Designing a nanobody against an AlpA family transcriptional regulator

The site on this target, an AlpA family transcriptional regulator from Pseudomonadota, posed a problem of mixed chemistry. A helix carrying glutamates, a glutamine, an alanine and a tryptophan lay beside a loop containing glycine, arginine, phenylalanine and proline. A binder had to cover nonpolar surface while accommodating charges of both signs and finding partners for any polar groups it buried.

The target sequence was: MNPSNSGAPAQRESFLRLPAVEQQTGLKKSAIYAGAKVGRFPQPVRLSRRCVVWRDSEIQQWIAERVAASQAPNATNSGAMLK

The starting binder, a nanobody of 126 residues, was: QVQLVESGGGLVQAGGSLRLSCAVSGRTDDIIAIGWFRQAPGKEREFVAGIRWALGPTYVADSAKGRFTISRDNAKNSVYLQMDSLKPEDTALYYCAAIVRWRFSISTDEENYDYWGQGTQVTVSS

Nanobody residues are numbered sequentially along the chain, without an antibody numbering scheme. Every structure and outcome here came from a computer model's view of the interface, and none was measured in a laboratory.

In the starting model, the binder's CDR3 loop placed W102 and F104 against the target helix, with R101 and W102 also reaching the neighboring loop. In CDR2, R52 formed a salt bridge with target E65, and A54 and L55 lay against the same helix. D30 in CDR1 paired with target R40. Each round made one mutation in the best design so far, called the reference.

Round 1 tested L55Q in CDR2, where the leucine rested against target A64 and E65. The mutation was predicted to leave the binder holding the target far less tightly. The model could no longer place the binder with confidence, so no new contacts could be read. A plausible inference was that this patch, made of an alanine methyl and the carbon stem of a glutamate, suited a hydrocarbon better than a polar amide.

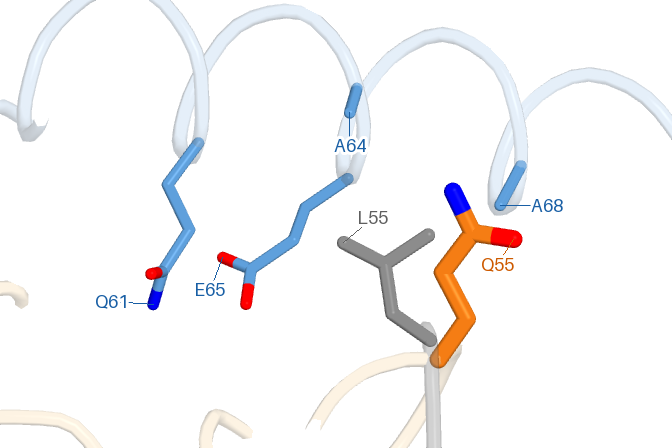
L55Q laid onto the earlier design's pose near target Q61, A64, E65 and A68, with the old side chain gray, the new one orange and target residues blue. Dashes in these pictures mark polar contacts in a single prediction; a bond that most other predictions lack is treated as absent in the text.

Round 2 made S107N at a CDR3 serine that had no lasting contact with the target. Against the reference, the variant was probably an equally good binder. The asparagine found no partner either, so exchanging these small polar residues seemed to matter little. Serine was retained.

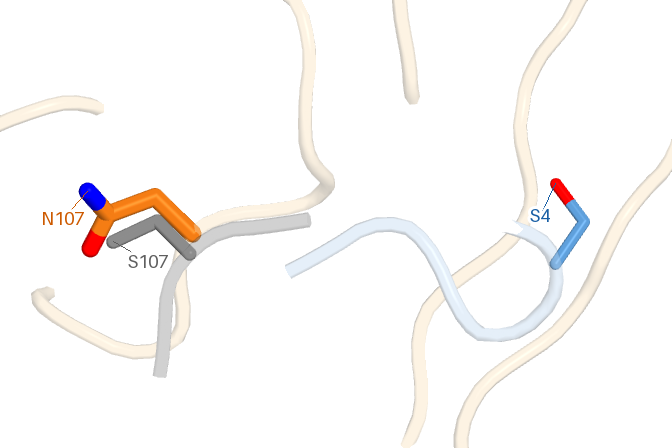
S107N shown with target S4.

Round 3 introduced W102I in CDR3. The tryptophan lay against target F41, P42, E58, Q61 and W62, donated a hydrogen bond to E65, and made a backbone-to-backbone hydrogen bond with G39. The outcome for predicted binding was a steep decline, and no reliable arrangement of the complex emerged. Isoleucine is hydrophobic too, but it lacks both the broad indole ring and its NH donor. It presumably could neither span the gap between loop and helix nor satisfy E65.

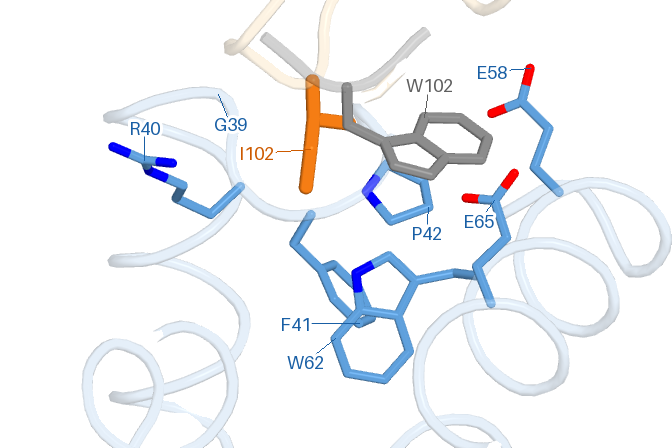
W102I laid onto the earlier design's pose among target G39, R40, F41, P42, E58, W62 and E65.

Round 4 tried V100L at a CDR3 valine that only grazed target G39. In the prediction, the mutation left the binder attached much more weakly, with its position on the target uncertain. So slight a contact did not explain so large a loss. Perhaps the longer leucine, whose branch lies farther from the backbone, disturbed the stretch of loop that presented binder W102.

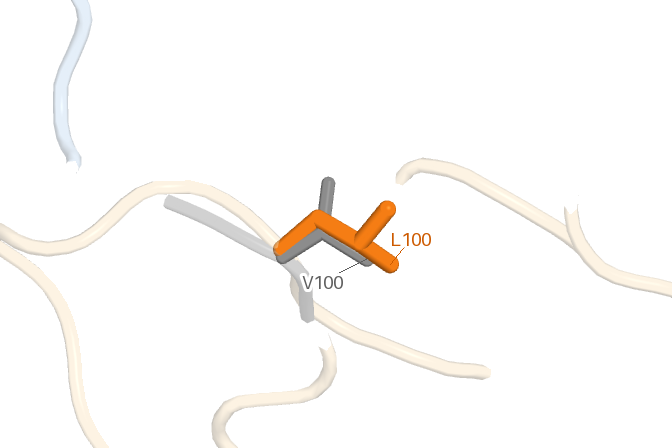
V100L laid onto the earlier design's pose, with no target residue close enough to be drawn.

Round 5 made R101K at the next CDR3 position, where the arginine leaned on target G39. Compared with the reference, the variant was expected to be much the weaker binder, and the model settled on no trustworthy complex. Because lysine kept the positive charge, charge alone was apparently insufficient. Arginine's flat guanidinium group may have fitted the target loop better, or helped to hold CDR3 in shape.

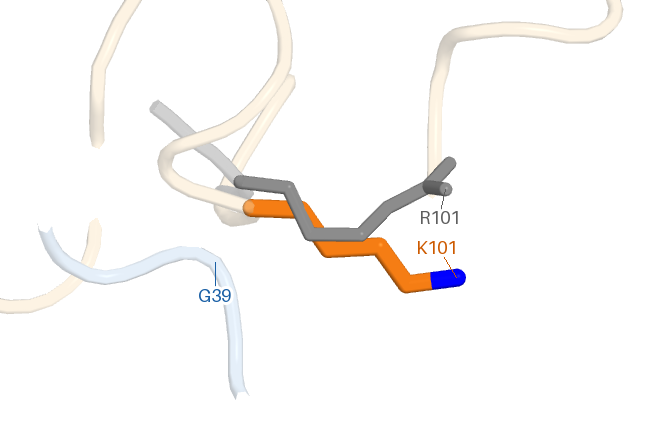
R101K laid onto the earlier design's pose beside target G39.

Round 6 brought I106T to CDR3, replacing an isoleucine that brushed P3 near the target's amino terminus. Predicted binding showed essentially no change. The threonine kept no regular contact with the target, and the binder shifted its placement. The light touch on P3 seemed to have been worth little, and the reference stayed as it was.

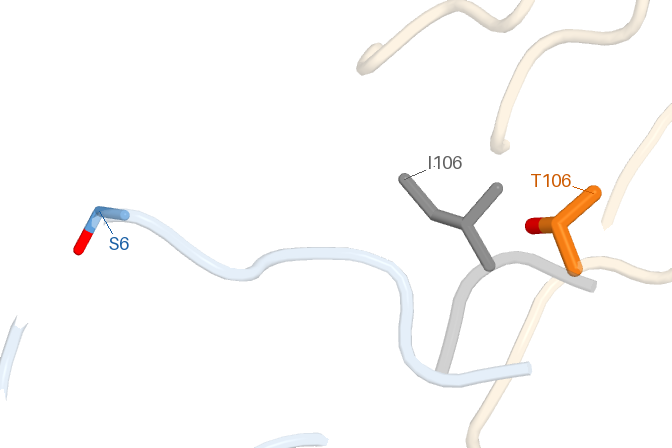
I106T shown with target S6.

Round 7 tested I106A, trimming the same isoleucine, with its faint contact to target P3, to a methyl group. This probably left the binder holding the target just as tightly. Alanine made no persistent contact, which supported the inference that hydrophobic bulk was unnecessary here. The mutation was not carried forward.

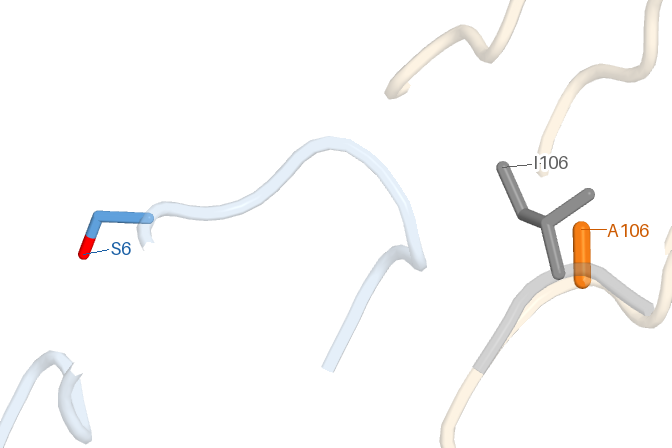
I106A shown with target S6.

Round 8 made I106Y, putting an aromatic ring in place of the isoleucine that skimmed target P3. Relative to the reference, the variant was probably the weaker binder. Tyrosine gained no stable contact for its extra size. Since threonine and alanine had been tolerated, the likely difficulty was accommodating a large ring in this part of CDR3, although the contacts did not show why.

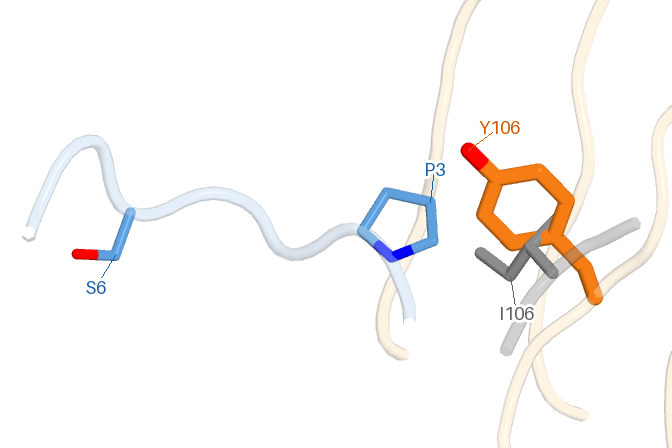
I106Y shown with target P3 and S6.

Round 9 introduced D29F in CDR1, where the aspartate made glancing contacts with target R66, A75 and S78. The computed outcome for binding was a large decline, and the binder's placement became unreliable. The mutation both removed a negative charge near a target arginine and put a bulky hydrophobe in largely polar surroundings. Either might have been responsible.

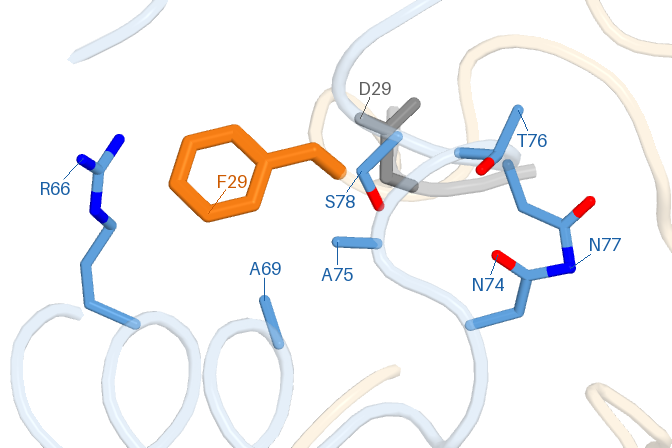
D29F shown with target R66, A69 and the stretch from N74 to S78.

Round 10 tried V100T, again replacing the CDR3 valine that grazed target G39. The mutation probably left the binder gripping the target more tightly, and the variant became the reference. Threonine touched G39 just as lightly, so the contacts did not explain the gain. Unlike leucine, threonine keeps valine's size and its branch next to the backbone. It may have preserved the loop's shape while adding a hydroxyl that suited its surroundings.

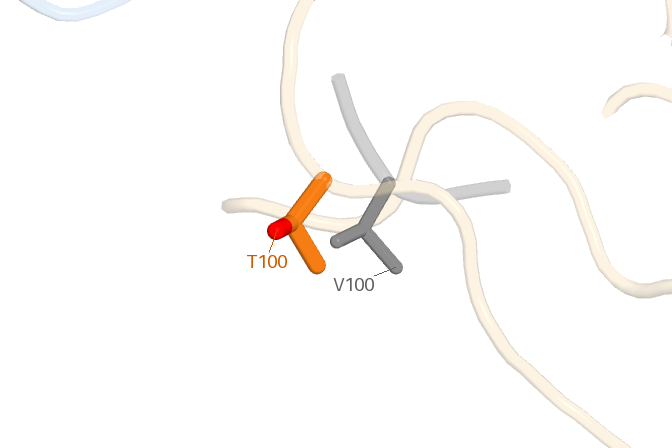
V100T, with no target residue close enough to be drawn.

Round 11 made D30L in CDR1, at the aspartate that formed a salt bridge with target R40. Against the reference, which now carried T100, the variant was predicted to be the stronger binder, and it was carried forward. The binder shifted on the target, and the leucine made light contact with R40. Exposed salt bridges often contribute little, because water solvates both partners well. The gain may have come from the new placement or from leucine meeting the arginine's carbon chain.

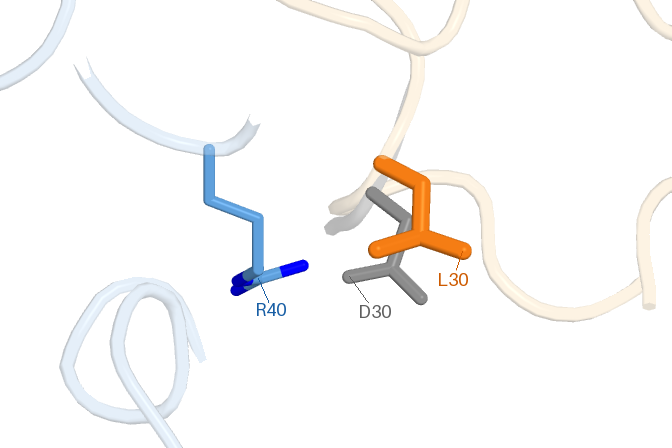
D30L shown with target R40.

Round 12 tested L55S in CDR2, where the leucine now sat against target A64, E65 and A68. The result for modelled binding was a decline. Serine only skimmed those residues and Q61, and the backbone hydrogen bond from binder F104 to target Q61 was lost. With both a long and a short polar replacement faring worse, the likely lesson was that this face of the helix favored nonpolar cover. The leucine may also have steadied the neighboring CDR3 contacts.

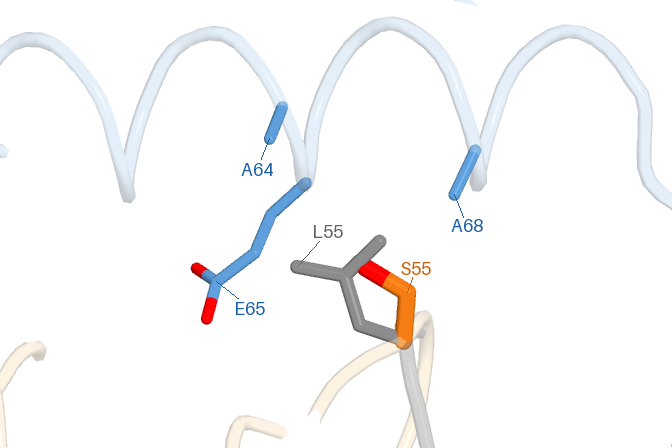
L55S shown with target A64, E65 and A68.

Round 13 introduced I34L at a CDR1 isoleucine with no consistent target contact. The mutation was expected to leave the binder attached about as firmly as before. Leucine also stayed clear of the target, and the nanobody apparently accepted either isomer here. Isoleucine was kept.

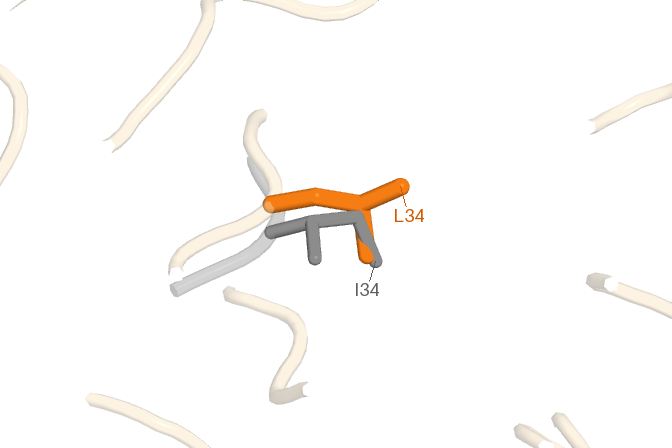
I34L, with no target residue close enough to be drawn.

Round 14 made S105T at a CDR3 serine that did not regularly meet the target. Beside the reference, the variant was probably an equally good binder. The threonine did come to rest against target N2, but chain ends are often mobile, and a contact there may have offered little. The reference was unchanged.

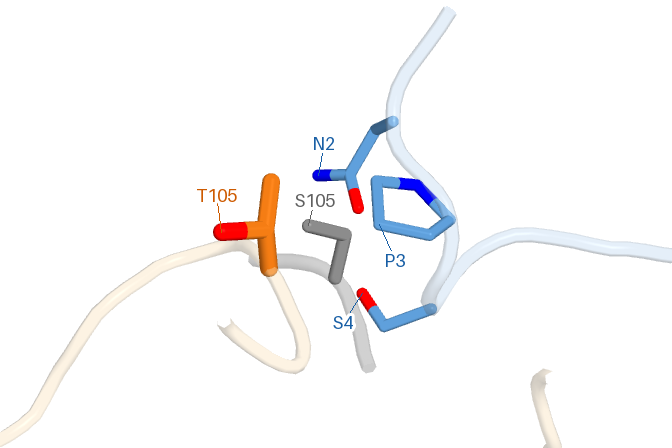
S105T shown with target N2, P3 and S4.

Round 15 tried Y59F in CDR2. The tyrosine had touched target P3 in the starting design but had no dependable contact in the current reference. The outcome for predicted binding was no appreciable change. Phenylalanine lay against target M1, N2 and P3, which again suggested that covering the amino terminus earned little. Tyrosine was retained.

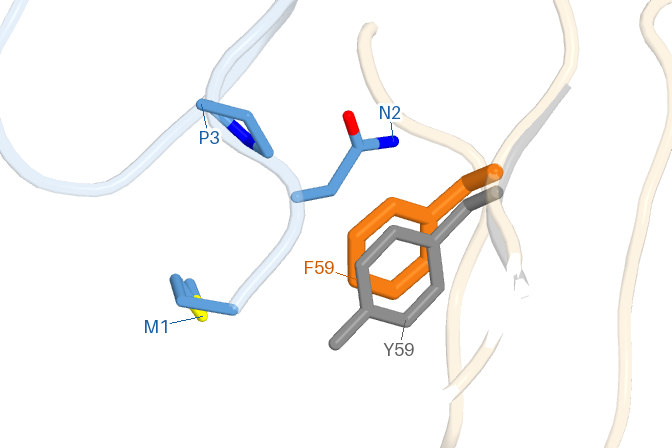
Y59F shown with target M1, N2 and P3.

Round 16 introduced P57T at a CDR2 proline that had no sustained contact with the target. The mutation probably left the binder holding the target more tightly, and this variant became the reference. Threonine made no lasting contact itself, but binder L55 now also lay against target Q61, and framework residue N74 of the binder reached target P73. The effect therefore appeared indirect. Proline restricts the backbone, and replacing it may have let CDR2 and the nearby framework settle closer.

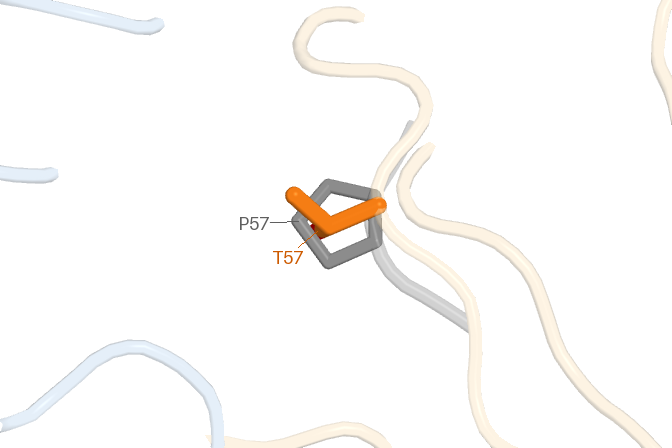
P57T, with no target residue close enough to be drawn.

Round 17 made D29E in CDR1. By this stage the aspartate formed a salt bridge with target R40, the former partner of binder D30. Compared with the reference, the variant was predicted to bind about equally well. Glutamate only brushed target R40, N77 and S78, so keeping the negative charge may have mattered more than the exact pairing. Aspartate was kept.

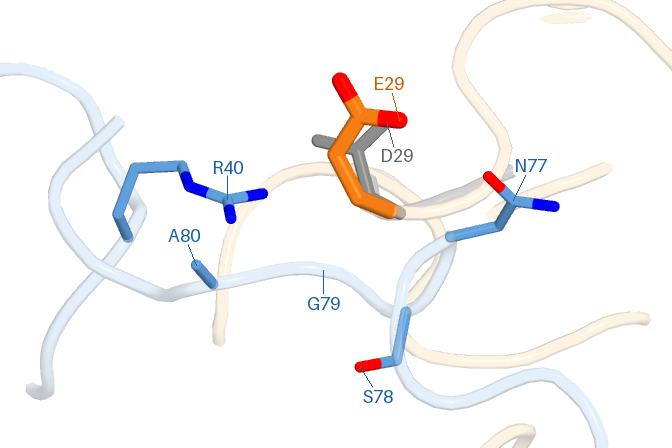
D29E shown with target R40, N77, S78, G79 and A80.

The best design overall carried V100T, D30L and P57T. It was predicted to bind far better than the starting nanobody, and its interface was modelled with confidence.

Its sequence was: QVQLVESGGGLVQAGGSLRLSCAVSGRTDLIIAIGWFRQAPGKEREFVAGIRWALGTTYVADSAKGRFTISRDNAKNSVYLQMDSLKPEDTALYYCAAITRWRFSISTDEENYDYWGQGTQVTVSS

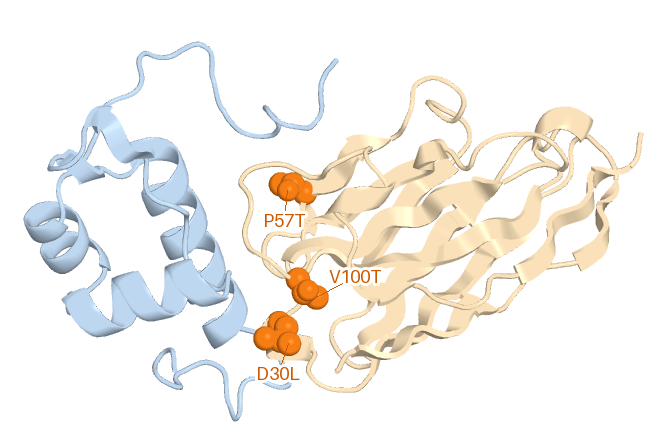
The whole final complex, with the target pale blue, the binder pale orange and the side chains that differ from the start as orange spheres.

Taken together, the predictions favored a binder centered on the target helix from S57 to E65 and the loop from G39 to P42. Binder position 102 called for tryptophan, which bridged the two and hydrogen-bonded to E65. Position 101 favored arginine over lysine, and position 55 favored nonpolar leucine against target Q61, A64 and E65. Binder F104 on the helix and the salt bridge from binder R52 to target E65 were present in both the starting and final models, although neither residue was mutated.

Around that core, the predictions favored a small branched residue at binder position 100, with threonine the best tried, and threonine over proline at 57. Near target R40 they favored leucine at binder position 30 and an acidic residue at 29, which may also have offset the like charge of binder R27 nearby. They argued against polar residues at 55, isoleucine at 102, leucine at 100, and aromatic rings at 29 or 106. Extra contacts with the target's amino terminus brought no predicted benefit.